The target was a bacterial DUF7716 domain-containing protein.

Target sequence: MNNFVVNAFYKIDDLIALVRDKRDRDAIYMVYVEKDTGDLRSGMDVYVGDVPDFDDEDNEVLPESVVELGLEQGYMREHLQDVVDLAYKQKPTASIDEVIKCLNHYSKYDDFLDLN

Starting minibinder sequence: MEESLRELLEEHLSPEELEEFERFYEREMRRPGRNERFVLRLFGNEIAPGSPAVRRVQYGFAR

Predicted starting complex, target first:
């Protein structure tokens, strides 16, 4: 778990640990998920890819690998970092499942979940 | 407001959009648990849905 690389799949559990340990801070990325995934769950695969680009008509263009894999946007890097950091600030002993709950809450309600 | 965020907003938003963002920002940053990245997300979702200008700011604003 020493290198954080972009354009790779991660178990969400492992990604959370890397973000907690600040191993991702030198990379620019976005997290992608399978379409119609709904809530994140422990053990689930997510794809860490490049941020989208824009075409001449200001349409957002997903990376080619993301399109070929049939994935959709899940989390911006910065939002993942904020949720993970706040979860562990609230509860240093938070389980992976509790952090995942915070991520799902943030996606649904644009707000942070209070673990206390 | 961080200078890097202001620069991106000024680069991509019209003066009218920037004024709207600044009013929204001032209101939302008063709430506990808010940071600039979160407020920018809310603005893009609630005030300016689908705005390419806001999306460019979001993708460019890295810490």
């Amino acid at each position: 778990m020493n290198n954080f690389v972009v354009n790779a799949f991660y178990k969400i559990d492992d990604l959370i640990a890397l973000v907690r340990d600040k191993r991702d801070r030198d990379a620019i990325y976005m997290v992608y998920v399978e379409k119609d995934t709904g809530d994140l769950r422990s053990g689930m695969d997510v794809y860490v890819g490049d941020v989208p680009d824009f075409d001449d008509e200001d349409n957002e263009v997903l990376p080619e690998s993301v399109v070929e894999l049939g994935l959709e946007q899940g989390y911006m890097r910065e939002h993942l970092q904020d949720v993970v950091d706040l979860a562990y600030k609230q509860k240093p002993t938070a389980s992976i499942d509790e952090v995942i709950k915070c991520l799902n809450h943030y996606s649904k309600y644009d707000d942070f979940l209070d673990l206390n | 407001m961080e200078e890097s965020l202001r620069e991106l907003l000024e680069e991509h938003l019209s003066p009218e959009e920037l004024e709207e963002f600044e009013r929204f920002y001032e209101r939302e940053m008063r709430r506990p648990g808010r940071n600039e990245r979160f407020v920018l997300r809310l603005f893009g979702n609630e005030i300016a849905p689908g705005s390419p200008a806001v999306r460019r700011v979001q993708y460019g604003f890295a810490r």

All structures and binding effects described here were computed, not measured.

## Variant 1: F38->A and Q58->V

Binder residues F38 (helix 3) and Q58 (helix 4) became alanine and valine. Their contacts were unknown because the starting design could not be placed reliably on the target. In the prediction, the pair seemed to hurt binding. The variant's position was also uncertain, leaving no structural explanation, and the starting design remained the parent.

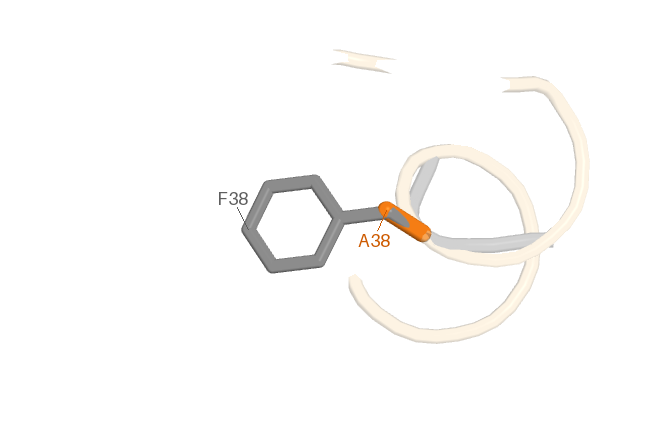
F38->A, with the old binder overlaid on the new pose, the old side chain gray and the new one orange; target residues, blue elsewhere, are too distant to draw. These views use one predicted model apiece and draw its polar contacts as dashes; the text counts only contacts that most of the models share.

## Variant 2: R41->L

Leucine replaced binder R41 in helix 3, which had no assignable partners. Predicted engagement with the target faded, and the mutation was dropped. No dependable binding mode emerged to explain the loss.

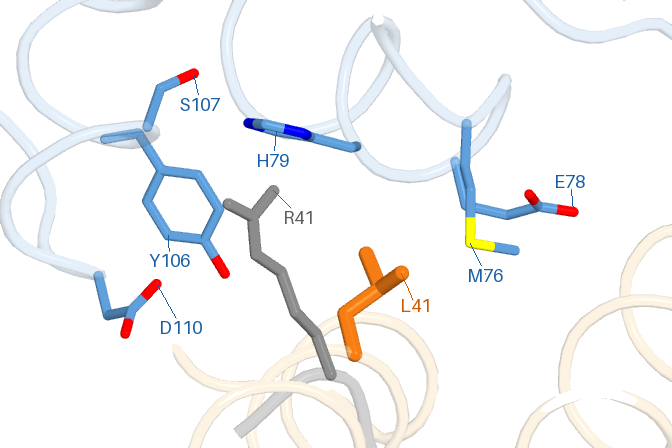
R41->L with target residues including H79, Y106 and D110.

## Variant 3: R41->Y and R55->I

Binder R41 became tyrosine and R55 (helix 4) became isoleucine; neither arginine had known contacts. The interface was predicted to become weaker, so the parent was kept. Placement stayed unresolved, and the effects of the mutations could not be separated.

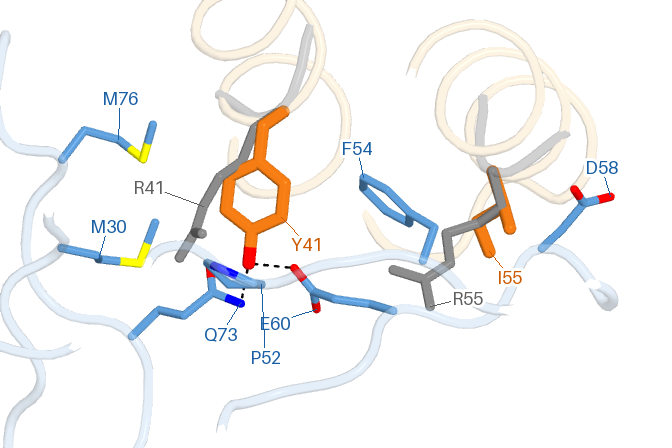
R41->Y and R55->I, with the old binder overlaid on the new pose, beside target F54, D58, E60 and M76.

## Variant 4: F38->Q

Binder F38, still without defined partners, became glutamine. Against the parent, this was predicted to give a far better binder, and it was carried forward. The design now adopted a well-defined pose, with Q38 hydrogen-bonded to the backbone of target D110 and to target D111. The amide probably supplied hydrogen bonding that this acidic loop could not obtain from a phenyl ring.

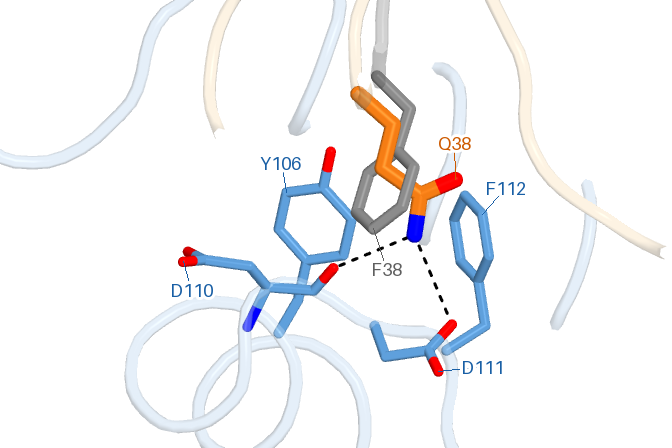
F38->Q with target Y106, D110, D111 and F112.

## Variant 5: A62->V

Valine replaced binder A62 in helix 4, whose backbone hydrogen-bonded to target R77. In short, little change in binding was predicted, and the parent stood. V62 kept the backbone bond and rested against target M76 and E78, but this added packing apparently brought no net benefit.

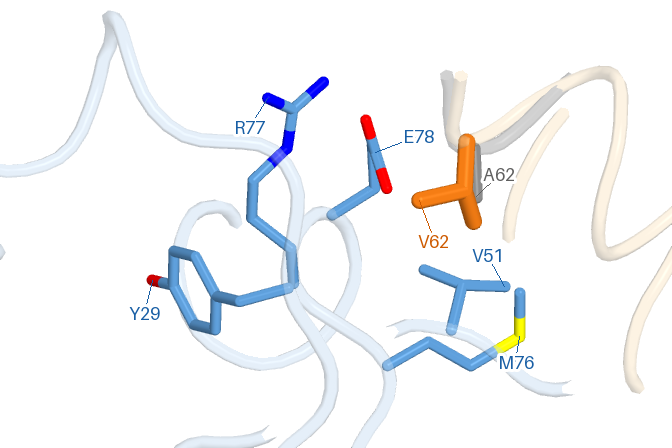
A62->V with target residues including M76, R77 and E78.

## Variant 6: Y59->E

Glutamate replaced binder Y59 in helix 4, which nestled among target M30, V51, P52, F54, E60 and M76 and hydrogen-bonded to E60 and Q73. The binder's modelled hold loosened greatly, and the mutation was discarded. The pose became uncertain, probably because a largely hydrophobic pocket lost its aromatic occupant and was offered a negative charge next to target E60.

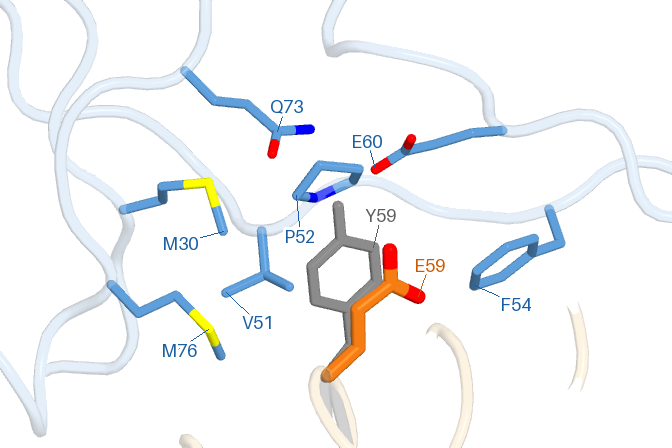
Y59->E overlaid on the parent's pose, with target residues including M30, F54, E60 and Q73.

## Variant 7: N35->Q and L42->F

Binder loop residue N35, hydrogen-bonded to target D82, became glutamine, while L42 in helix 3, lying against target D110, became phenylalanine. Together they seemed to hurt predicted binding severely and were not kept. The binder could no longer be placed reliably. Either larger side chain might have crowded the interface, but neither was tested alone.

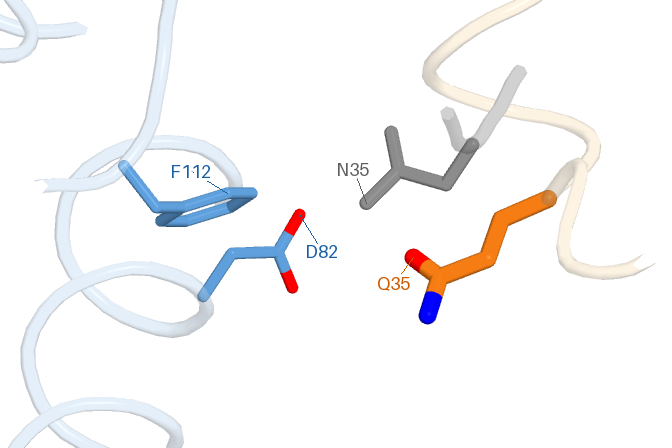
N35->Q with target D82 and F112.

## Variant 8: Y59->R

Binder Y59, seated in the pocket around target F54 and M76, became arginine. Predicted engagement faded sharply, and tyrosine was retained. No clear binding mode remained. Since both charges fared badly here, the pocket probably depended on the shape and neutrality of the phenol ring.

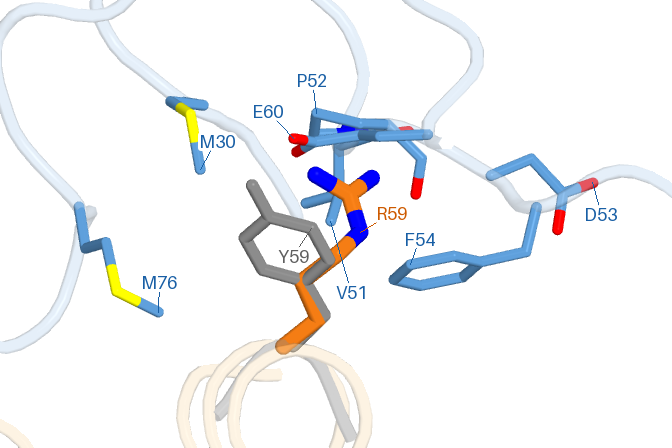
Y59->R overlaid on the parent's pose, with target residues including M30, F54, E60 and M76.

## Variant 9: R41->I

Isoleucine replaced binder R41, which in this parent lay against target H79 and Y106, hydrogen-bonded to H79 and formed a salt bridge with D110. The interface was predicted to become much weaker, and the mutation was rejected. The pose was indeterminate. A short, branched hydrocarbon presumably lacked the necessary reach and charge, consistent with the earlier leucine and tyrosine variants, which also removed the charge.

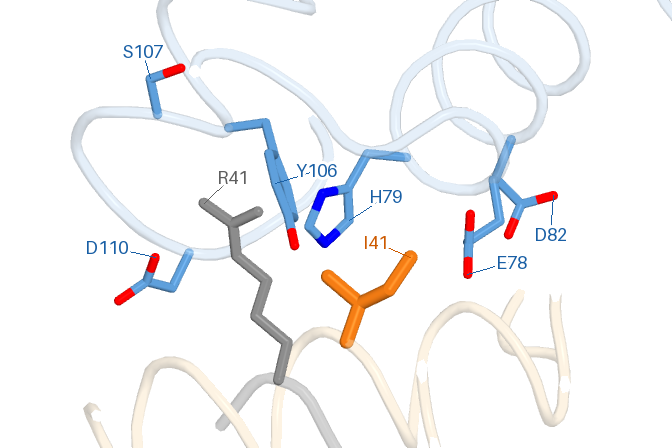
R41->I with target residues including H79, Y106 and D110.

## Variant 10: R56->Y

Tyrosine replaced binder R56 in helix 4, which leaned on target F54 and formed a salt bridge with target D58. The prediction was a far poorer binder than the parent, which was kept. Y56 still met F54 but lost the salt bridge, the likeliest cause. Elsewhere, binder R37 lost its packing with target D82, binder R41 exchanged its hydrogen bond to target H79 for one to the Y106 backbone, and binder A62 gained contact with target E78.

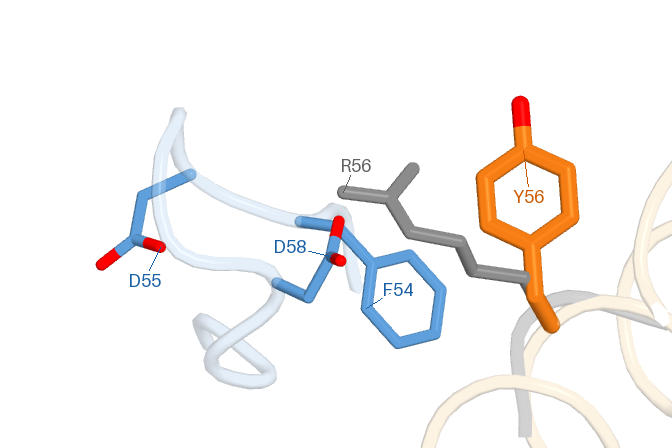
R56->Y with target F54, D55 and D58.

## Variant 11: N45->R

Binder N45 in helix 3, hydrogen-bonded to target D110, became arginine. In brief, far worse binding was expected, and asparagine stayed. R45 lay against D110, formed a salt bridge with it and hydrogen-bonded to the backbone of target S107. These favorable-looking contacts did not explain the loss.

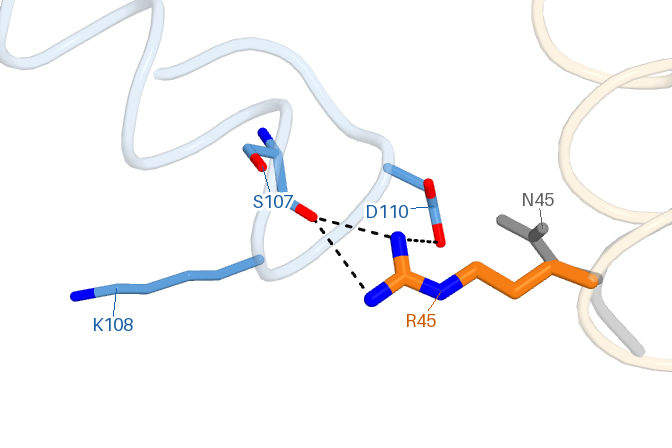
N45->R with target S107, K108 and D110.

## Variant 12: Q38->S

Serine replaced binder Q38, which hydrogen-bonded to target D111 and the D110 backbone. The computed hold on the target loosened markedly, and the parent was retained. The binder's position became uncertain. Although polar, serine was probably too short to reach the same partners.

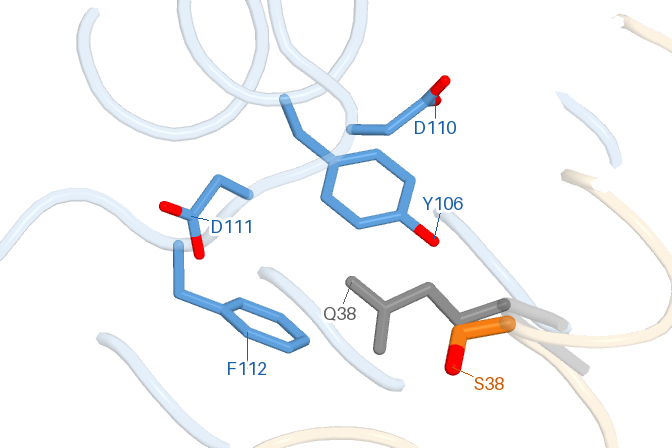
Q38->S with target Y106, D110, D111 and F112.

## Variant 13: G33->R and A62->Q

Binder loop residue G33, which grazed target F112, became arginine, and A62, bonded through its backbone to target R77, became glutamine. The pair seemed to help predicted binding, and this variant became the parent. R33 lay along target L86 and formed a salt bridge with D114. Q62 only brushed target I28, R77 and E78, without the backbone bond, and binder R41 lost its hydrogen bond to target H79. The new salt bridge may have contributed, but neither mutation was isolated.

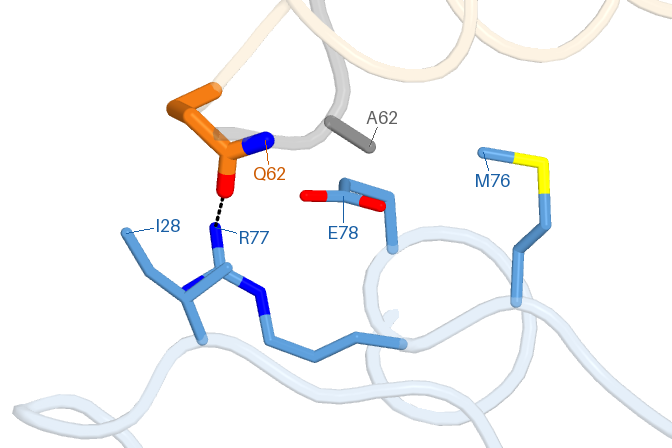
A62->Q with target I28, M76, R77 and E78.

## Variant 14: F61->R and Q62->M

In binder helix 4, F61, in marginal contact with target E78, became arginine, and Q62, skimming target I28, R77 and E78, became methionine. Predicted engagement intensified, and both were carried forward. R61 formed a salt bridge with E78, while M62 settled against target V51, M76 and R77 and regained the backbone bond to R77. The bond from binder R41 to target H79 also returned. Charge pairing, fuller packing or both could have produced the gain.

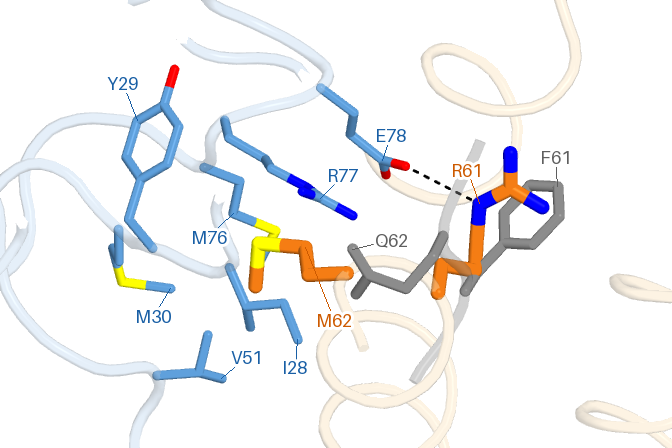
F61->R and Q62->M with target residues including V51, M76, R77 and E78.

## Variant 15: R63->F

Phenylalanine replaced the binder's C-terminal loop residue R63, which made only glancing contact with target I28 and R77. The interface was predicted to become stronger, and the mutation was kept. F63 rested on target I28 and V51. An aromatic ring probably suited this nonpolar patch better than a positive side chain near target R77.

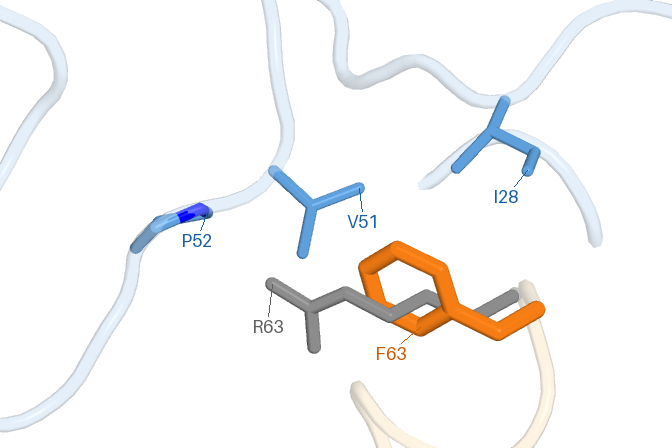
R63->F with target I28, V51 and P52.

## Variant 16: N35->D

Binder N35, the loop residue hydrogen-bonded to target D82, became aspartate. Relative to the parent, a much poorer binder was predicted, and the mutation was dropped. D35 placed a negative charge close to D82. With size nearly unchanged, repulsion and loss of the amide donor were the likely causes.

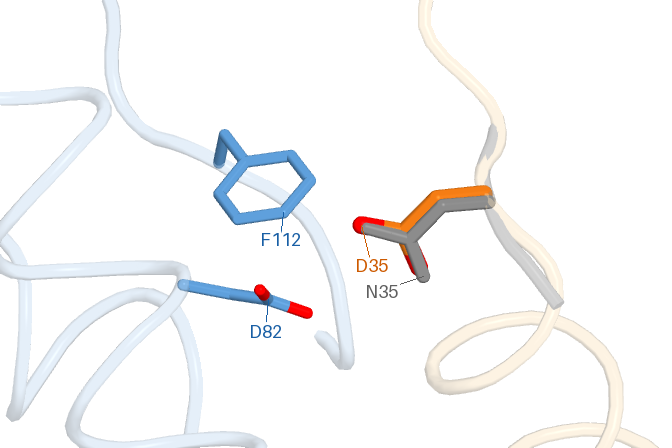
N35->D with target D82 and F112.

## Variant 17: Q38->I

Isoleucine replaced binder Q38, which now lay against target Y106 besides bonding to D111 and the D110 backbone. The prediction, in short, was far worse binding, and glutamine was retained. No trustworthy pose was found. Isoleucine's side chain cannot hydrogen-bond, and this result, taken with serine's, suggested that the site required both polarity and reach.

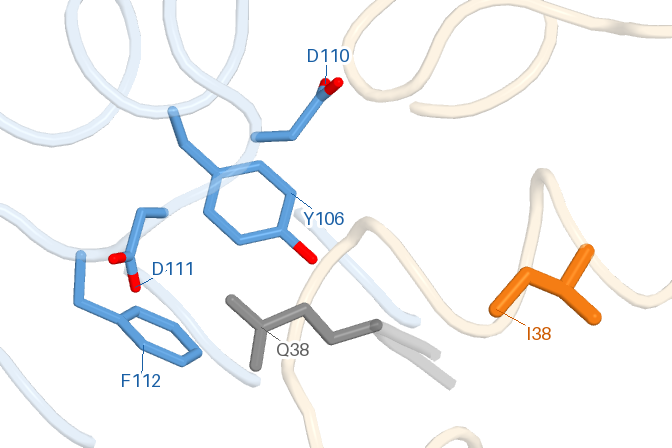
Q38->I overlaid on the parent's pose, with target Y106, D110, D111 and F112.

## Final design and target preferences

Variant 15 was the best design overall, carrying G33->R, F38->Q, F61->R, A62->M (by way of glutamine) and R63->F. It was predicted to bind far better than the starting design, through a confidently modelled interface.

Final sequence: MEESLRELLEEHLSPEELEEFERFYEREMRRPRRNERQVLRLFGNEIAPGSPAVRRVQYGRMF

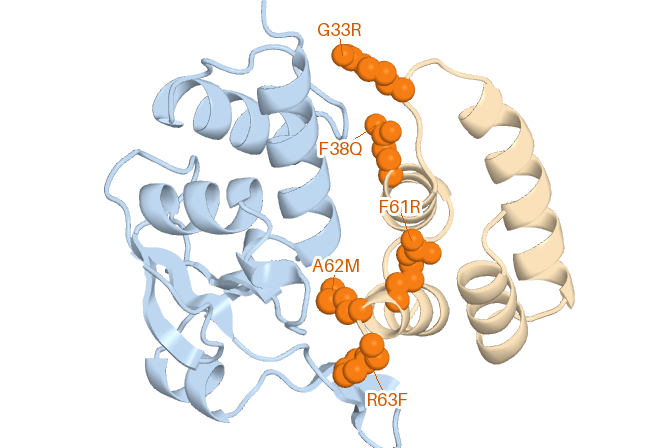
The final complex, with the target pale blue, the binder pale orange and side chains that differ from the start as orange spheres.

The predictions favored a binder anchored in two regions. In helix 3, they favored glutamine at position 38, able to reach the target's D110–D111 loop, arginine at 41 against target H79, Y106 and D110, and asparagine at 45. In helix 4, they favored tyrosine at 59, filling a hydrophobic pocket while bonding to target E60 and Q73, and arginine at 56, paired with target D58. Asparagine at binder loop position 35 suited target D82, and phenylalanine at binder position 63 suited target I28 and V51. Binder arginines at 33 and 61, facing target D114 and E78, and methionine at 62 were favored only as parts of paired mutations.

The predictions argued against a charge at binder position 59, an acid at 35, a short or nonpolar side chain at 38, enlarging 35 and 42 together, and removing the arginine at 41 or 56. Although positive charge generally suited this acidic surface, arginine at 45 was strongly disfavored despite its salt bridge.